# Design review: a minibinder for Coemansia cytochrome c oxidase assembly factor 6 homolog

The target is the cytochrome c oxidase assembly factor 6 homolog from Coemansia.

Target sequence: MSEKTPIPSREERQQCHLARDAYLACLDKSGIDDPSKAGAACDGLRQKVFGTCPESWATYFLQLRAMQKKKERDMEQTAKRLGH

Starting binder sequence: NKKKLKRLLFKEFSKELVEELEKKGLIKKKDFKEKSINEFLKEAEKNDEDISPDDYEGQFVAALPGVKMSDSILSLIPLAFDYFKLIMKKIDN

Backbone model:
């Protein structure tokens, strides 16, 4: 069966971004940096992201968050080593 | 027309970003599905849609379906689209 990703409508893209923001906010409130390590936390919102967003977008959003949080941790640890 | 200008700029911006990523050895030019971009822009023109900065970024990412997102790519793409957002904001004003 051919899997061709249709171009999402304006409304579909809006719902995707709302789901993304809700999921990322849930992760922030829960103190979770890496979505792959969230376990059951925020799982309903994660499912909504993958249910409303193109898979490439959803994957990108999650990867980007994990990388950004890793950068934040790395900078904090560097500051500690330099004089704290 | 502001919407048309943004679409034309996105098309050129996407080509330039692909060239930069290729120069850095992060992707190959063949990995970029330019037809996907053109189809998206054709549909947006047909509907007279004002595409948001988030949507432009997402469509660029969707045009790289076989590319594994390395830390370098995940650093460069969002920075490039932060710059593109500023250009779009200037067009709106």
């Amino acid at each position: 069966m051919s899997e061709k990703t249709p171009i999402p409508s304006r409304e579909e893209r809006q719902q995707c971004h709302l789901a993304r923001d809700a999921y990322l906010a849930c992760l922030d409130k829960s103190g979770i940096d890496d979505p792959s390590k969230a376990g059951a936390a925020c799982d309903g919102l994660r499912q909504k992201v993958f249910g409303t967003c193109p898979e490439s977008w959803a994957t990108y959003f999650l990867q980007l968050r994990a990388m950004q949080k890793k950068k934040e941790r790395d900078m904090e640890q560097t500051a500690k080593r330099l004089g704290h | 027309n502001k919407k048309k200008l943004k679409r034309l700029l996105f098309k050129e911006f996407s080509k330039e970003l692909v060239e930069e990523l290729e120069k850095k050895g992060l992707i190959k030019k063949k990995d970029f599905k330019e037809k996907s971009i053109n189809e998206f822009l054709k549909e947006a023109e047909k509907n007279d849609e004002d595409i948001s900065p988030d949507d432009y970024e997402g469509q660029f990412v969707a045009a790289l379906p076989g590319v594994k997102m390395s830390d370098s790519i995940l650093s460069l793409i969002p920075l490039a689209f932060d710059y593109f957002k500023l250009i779009m904001k200037k067009i709106d004003n």

All structures and binding effects described here are computed predictions, not measurements.

## Trial 1: F40→D and S75→N

In the starting binder, F40 in helix 2 rests against the target's I7, while S75 in helix 4 only grazes the target's M67 and K71. With both swaps in place, the binder is predicted to underperform the starting design by a wide margin.

D40 still meets I7, and N75 lies against M67 and hydrogen-bonds to K71. However, the binder shifts, and its D54 loses the target's H17 and R20. A charged aspartate is probably a poor partner for hydrophobic I7, though the swaps are not tested separately. The starting design remains the current lead.

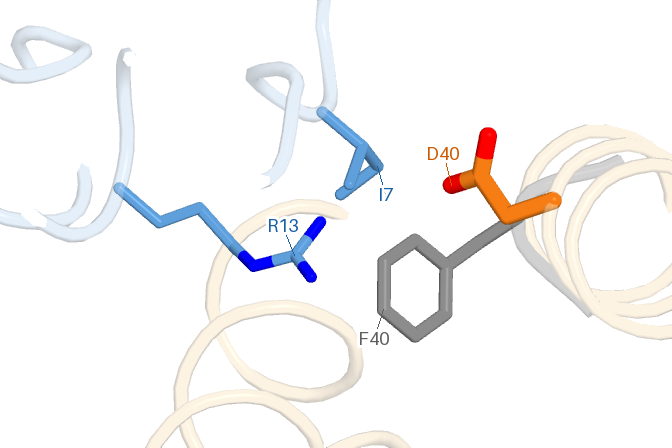
F40→D beside the target's I7 and R13, with the old side chain in gray, the new one in orange and target residues in blue. Dashes in these pictures mark polar contacts in a single prediction; only those that persist from model to model count as bonds in the text.

## Trial 2: E49→Q and Q59→H

The binder's loop residue E49 lies against the target's R10 and forms a salt bridge with its R13. Binder Q59, in helix 3, leans on the target's W57. With these swaps, the binder is expected to bind far less avidly than the current lead.

The prediction yields no reliable placement, so new contacts cannot be read. Removing a negative charge beside two arginines is a plausible cause, but H59 may contribute. Neither swap is kept.

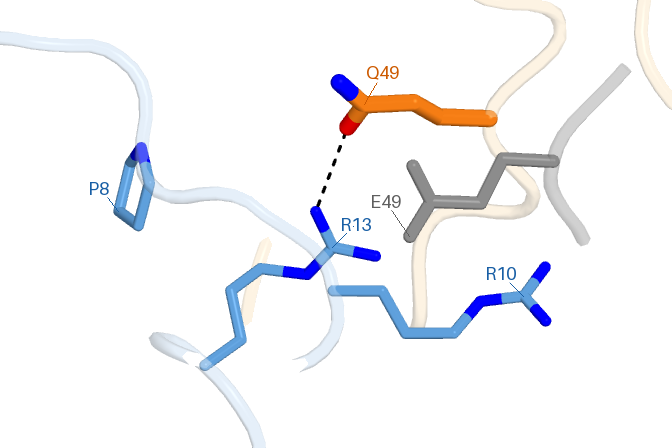
E49→Q with the target's P8, R10 and R13.

## Trial 3: S52→I and L74→A

The binder's S52 sits in a loop with no consistent target contact, whereas its L74, in helix 4, nestles against the target's Y60, Q63 and M67. The predicted effect of the two swaps is a looser hold on the target.

I52 reaches the target's H17, which binder D54 no longer touches, and A74 retains only M67. Alanine is probably too small to cover the patch that leucine fills. The current lead stands.

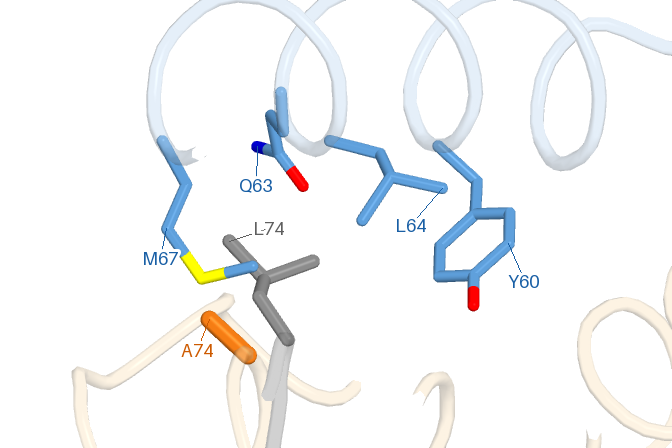
L74→A with the target's Y60, Q63, L64 and M67.

## Trial 4: D54→E and S75→E

Binder D54, in helix 3, touches the target's H17 and makes a salt bridge with R20. Binder S75 skims the target's M67 and K71. With glutamate at both positions, the modelled complex seems more tightly bound.

E54 keeps the same partners, and E75 just brushes M67, so the contacts do not explain the gain. A longer acid may reach R20 more comfortably, or the added negative charge may suit nearby K71. Both swaps are carried forward in the new current lead.

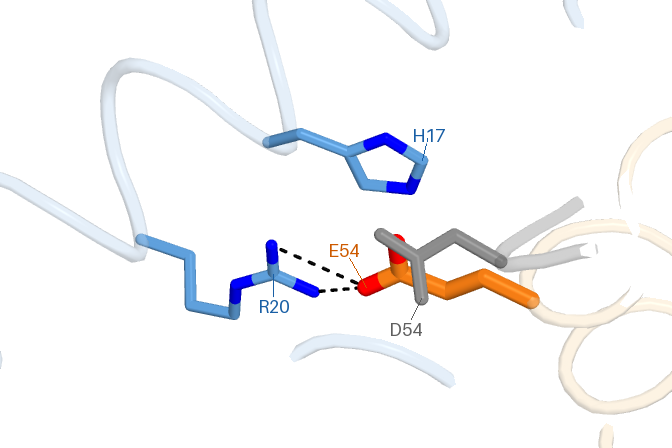
D54→E with the target's H17 and R20.

## Trial 5: V61→M and P78→V

The binder's V61, in helix 3, sits against the target's Y60, and its P78, in helix 4, against the target's L64. This variant is predicted to bind more loosely than the current lead.

M61 keeps Y60, and V78 adds the target's M67 to L64. Nothing in those contacts accounts for the decline, although the original compact side chains may simply fit better. Both swaps are dropped.

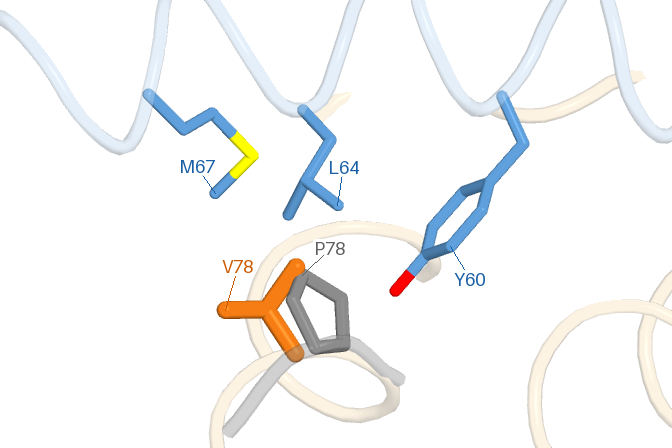
P78→V with the target's Y60, L64 and M67, the old binder laid onto the new pose.

## Trial 6: V61→T and P78→N

The same binder positions, facing the target's Y60 and L64, now receive polar residues. With these in place, the binder roughly matches the current lead in predicted binding.

T61 stays on Y60, while N78 keeps L64 and adds a hydrogen bond to Y60 involving the backbone. Elsewhere, binder D55 gains the target's W57, but E49 slips off the target's R10 and E54 off its H17. Gains and losses may cancel, and threonine's valine-like shape probably eases the exchange. The current lead is unchanged.

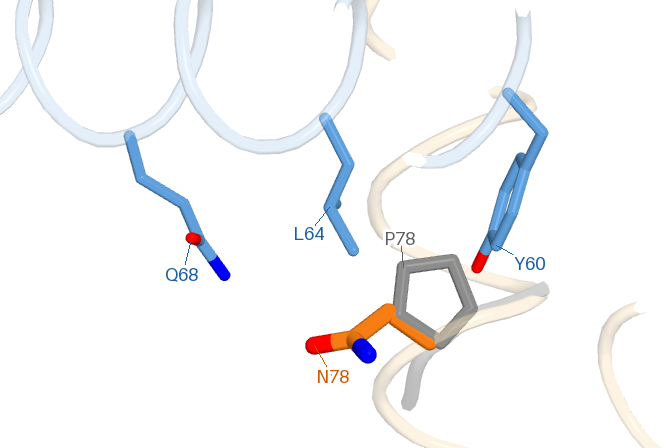
P78→N with the target's Y60, L64 and Q68.

## Trial 7: A62→G and L74→F

Binder A62 lies in helix 3, at the fringe of the target's S56 and W57. In the current lead, L74 contacts the target's Y60, Q63, L64 and M67. With the two swaps, the binder is expected to bind less avidly.

G62 remains marginal, and F74 keeps three partners but loses L64. The flat ring may fit less well than leucine, or glycine may destabilize helix 3; this pair cannot distinguish the two. Neither is retained.

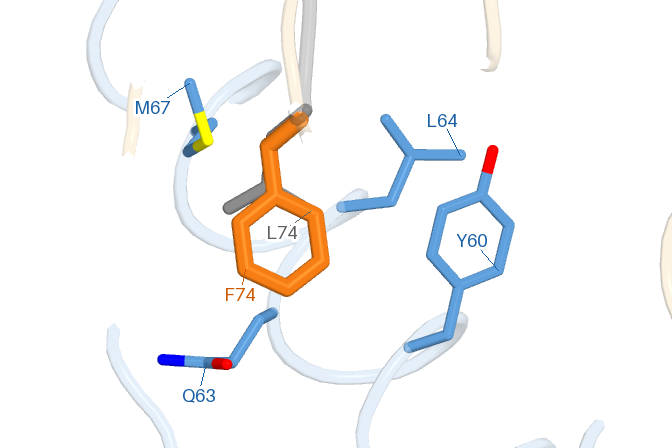
L74→F with the target's Y60, Q63, L64 and M67.

## Trial 8: E49→W and V61→L

These swaps replace the binder's acid beside the target's R10 and R13 and enlarge its valine on the target's Y60. The computed hold on the target becomes much looser.

No dependable binding arrangement emerges. Tryptophan is bulky and cannot form the R13 salt bridge, which echoes the loss of charge in trial 2, though L61 could share responsibility. The current lead stays.

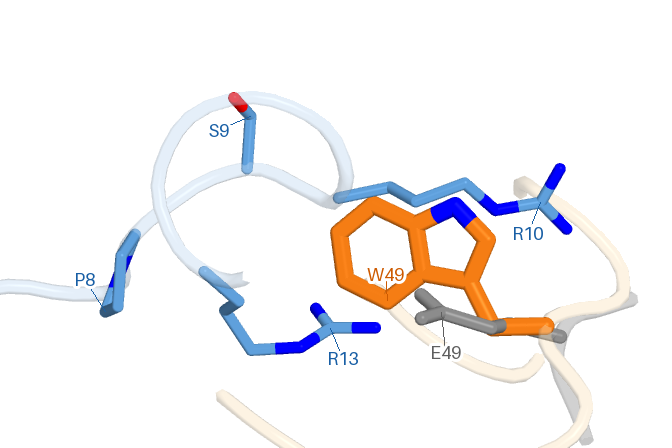
E49→W with the target's P8, S9, R10 and R13.

## Trial 9: E49→Y and E54→D

Binder E49 pairs with the target's R13, and E54, which returns here to its starting residue, pairs with the target's R20 and touches H17. With these swaps, the complex seems far more loosely bound in the prediction.

Again the binder cannot be placed with confidence. Since D54 supports a defined interface in the starting design, the uncharged tyrosine at 49 is the likelier cause. Both swaps are discarded.

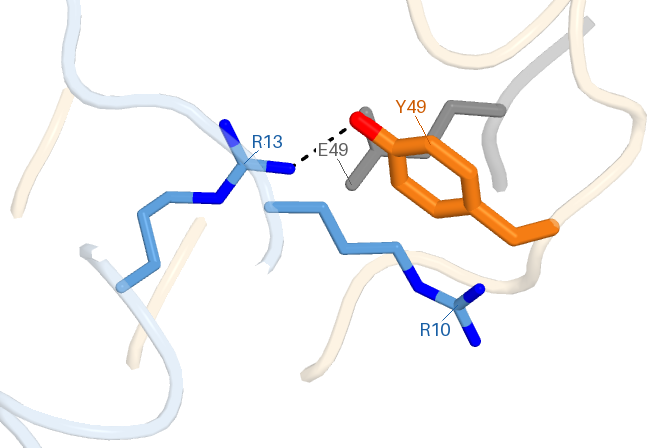
E49→Y with the target's R10 and R13.

## Trial 10: A62→N and P78→L

The binder's A62 hardly reaches the target's S56 and W57, and its P78 rests on the target's L64. The variant is predicted to bind more loosely than the current lead.

N62 gains a hydrogen bond to S56 and L78 keeps L64, so the contacts offer no clear explanation. Asparagine favors helices less than alanine does, and leucine, like valine in trial 5, may be an awkward substitute for proline here. The current lead is retained.

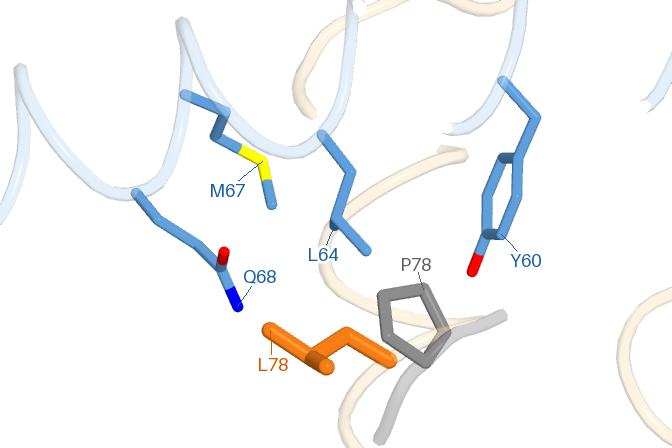
P78→L with the target's Y60, L64, M67 and Q68.

## Trial 11: G58→L and L74→F

Binder G58, in helix 3, makes a backbone hydrogen bond to the target's W57, and L74 covers the target's Y60, Q63, L64 and M67. With both swaps in place, the binder is predicted to perform about as well as the current lead.

L58 preserves the hydrogen bond and settles against the target's aromatic W57, Y60 and F61. F74 again loses L64. The added packing may offset a cost of F74, or F74 may be nearly neutral, with G62 behind the decline in trial 7. Neither swap is adopted.

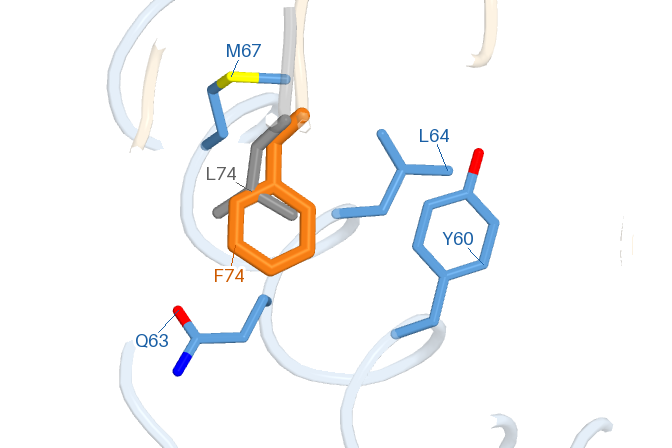
L74→F with the target's Y60, Q63, L64 and M67.

## Trial 12: E49→K and M69→Q

Binder E49 engages the target's R10 and R13, while M69, in the loop before helix 4, makes only glancing contact with the target's Q63. With these swaps, the binder is expected to bind much less avidly.

K49 puts a positive charge close to R13, probably turning attraction into repulsion. Q69 forms a backbone hydrogen bond with Q63, binder K68 also meets Q63, and binder V67 reaches the target's E55 and T59. These additions do not rescue the pair, and the current lead stands.

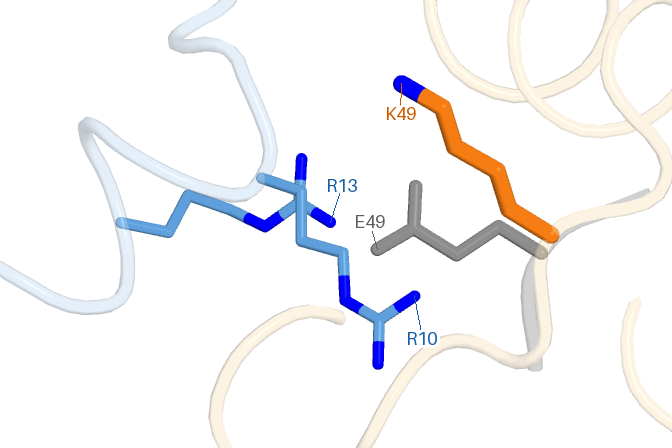
E49→K with the target's R10 and R13.

## Trial 13: E49→Q and L74→A

This trial combines two earlier swaps, at the binder's salt bridge to the target's R13 and at its leucine on the target's Y60, Q63, L64 and M67. The predicted hold is far looser.

Q49 hydrogen-bonds to R13 but lacks the charge and loses the target's R10. A74 gives up Y60 and L64. The decline exceeds that in trial 3, which also carries A74, suggesting that a neutral hydrogen bond cannot replace the salt bridge, although the backgrounds differ. Both swaps are dropped.

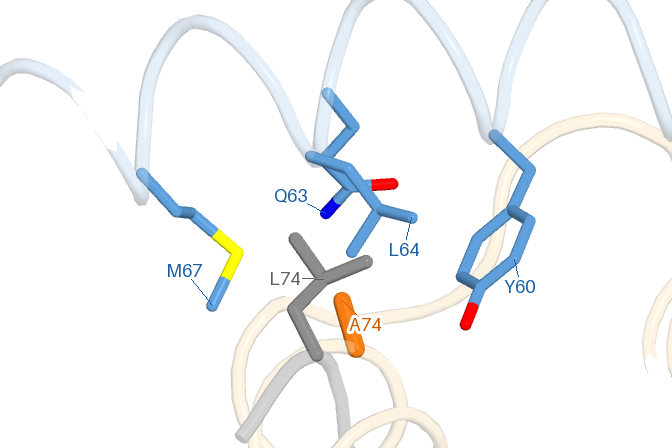
L74→A with the target's Y60, Q63, L64 and M67.

## Trial 14: D55→S and E75→F

Binder D55, in helix 3, lies against the target's R13, forms a second salt bridge to it and hydrogen-bonds to the target's H17. Binder E75 brushes the target's M67. With the two swaps, the modelled complex seems more loosely bound.

S55 still touches R13, now through a hydrogen bond, and F75 gains no real purchase on M67. Losing two acids near positively charged target residues probably matters, with the D55 salt bridge the most visible loss. The current lead is unchanged.

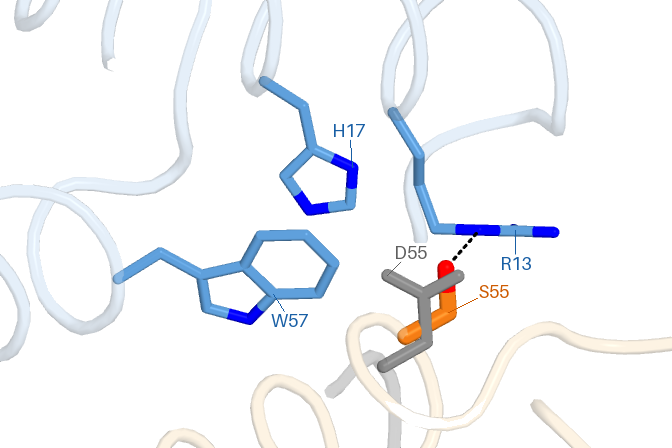
D55→S with the target's R13, H17 and W57.

## Trial 15: D55→E and L74→V

Here the binder's aspartate at the target's R13 and H17 is lengthened, and its leucine on the target's Y60, Q63, L64 and M67 is shortened. The variant is predicted to bind far more loosely than the current lead.

E55 keeps the salt bridge and touches H17 and the target's W57, but loses the hydrogen bond to H17. V74 retains only L64 and M67. Binder E49, E54 and G58 also lose contacts with the target's R10, H17 and W57, respectively. The longer acid may displace its neighbors while valine underfills its site. Neither swap is kept.

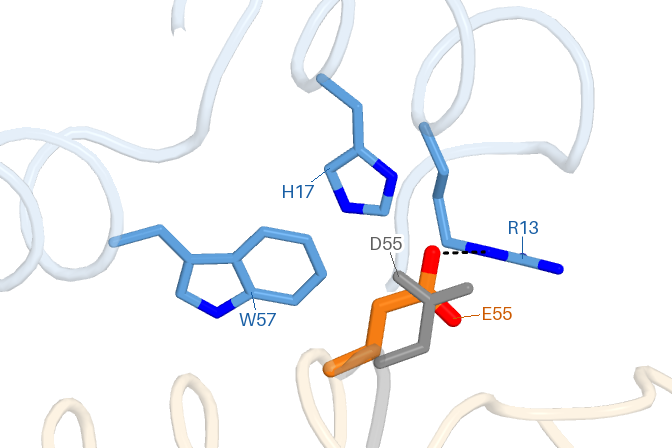
D55→E with the target's R13, H17 and W57.

## Trial 16: E39→Q and E75→D

Binder E39, in helix 2, scarcely meets the target's I7, and E75 is similarly peripheral to the target's M67. With these swaps in place, the binder about matches the current lead in predicted binding.

Q39 settles against I7, and D75 grazes M67 and the target's K71. Binder V67 picks up the target's E55 and T59, and M69 makes a backbone hydrogen bond to its Q63. These edge contacts apparently add little, and position 75 seems to accept either acid. The current lead stays.

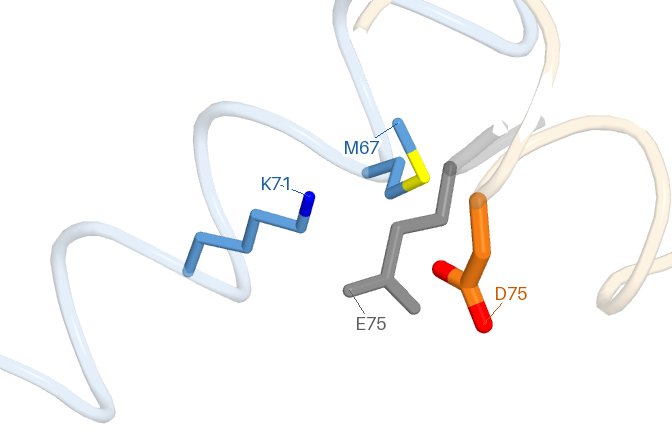
E75→D with the target's M67 and K71.

## Trial 17: S36→P and M69→Q

The binder's S36, in helix 2, has no lasting target contact, and its M69 only skims the target's Q63. With these swaps, the binder is expected to bind more avidly than the current lead.

P36 lightly touches the target's I7. Q69 makes a backbone hydrogen bond to Q63, binder K68 rests on Q63, and binder V67 meets the target's E55 and T59. Trial 12 shows the same loop contacts, which further implicates K49 in that decline. Glutamine may seat the loop better and proline may steady the start of helix 2, but similar contacts bring no gain in trial 16, and neither swap can be credited alone. Both are carried forward.

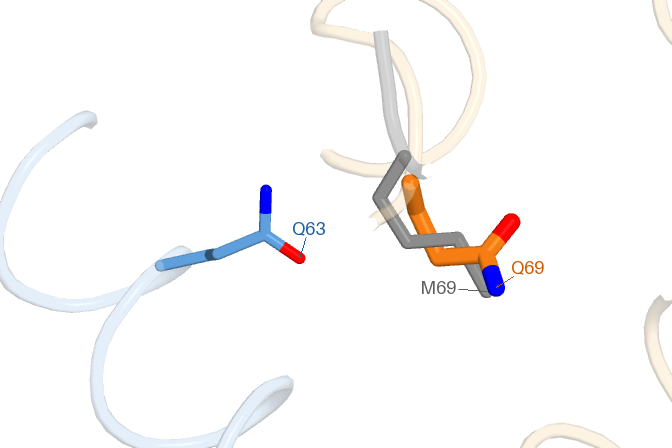
M69→Q with the target's Q63.

## The best design

The trial 17 design is the best overall, carrying S36→P, D54→E, M69→Q and S75→E. It is predicted to bind far better than the starting design, with a confidently modelled interface in which binder E75 now packs against the target's M67 and forms a salt bridge with K71.

Final binder sequence: NKKKLKRLLFKEFSKELVEELEKKGLIKKKDFKEKPINEFLKEAEKNDEDISPEDYEGQFVAALPGVKQSDSILELIPLAFDYFKLIMKKIDN

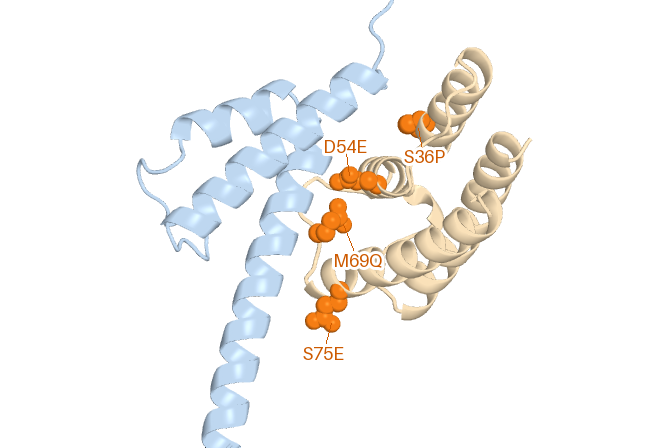
The whole final complex, with the target in pale blue, the binder in pale orange and side chains that differ from the start as orange spheres.

## What this target wants from a binder

The predictions favor acids facing the target's R10, R13, H17 and R20. Binder E49 has the strongest support: every variant replacing it with Q, W, Y or K fares far worse, though always alongside another swap. Aspartate is favored at 55, where variants with serine or glutamate decline. Glutamate at 54 and at 75, the latter near the target's K71, improves predicted binding as a pair.

They also favor hydrophobic cover for the target's Y60, L64 and M67, supplied by binder V61, L74 and P78. Leucine is the safest choice at 74, and alanine and valine appear too small. T61 with N78 is tolerated, while variants with larger hydrophobic residues at 61 or 78 do worse. Position 58 holds a backbone hydrogen bond to the target's W57 and has room for leucine, without a demonstrated gain.

At the edges, the predictions favor keeping binder F40 against the target's I7, retaining A62, and pairing P36 with Q69, whose loop lies along the target's E55, T59 and Q63. Above all, they argue against removing or reversing negative charge near the target's R13, a loss that extra contacts elsewhere never make up for in these trials.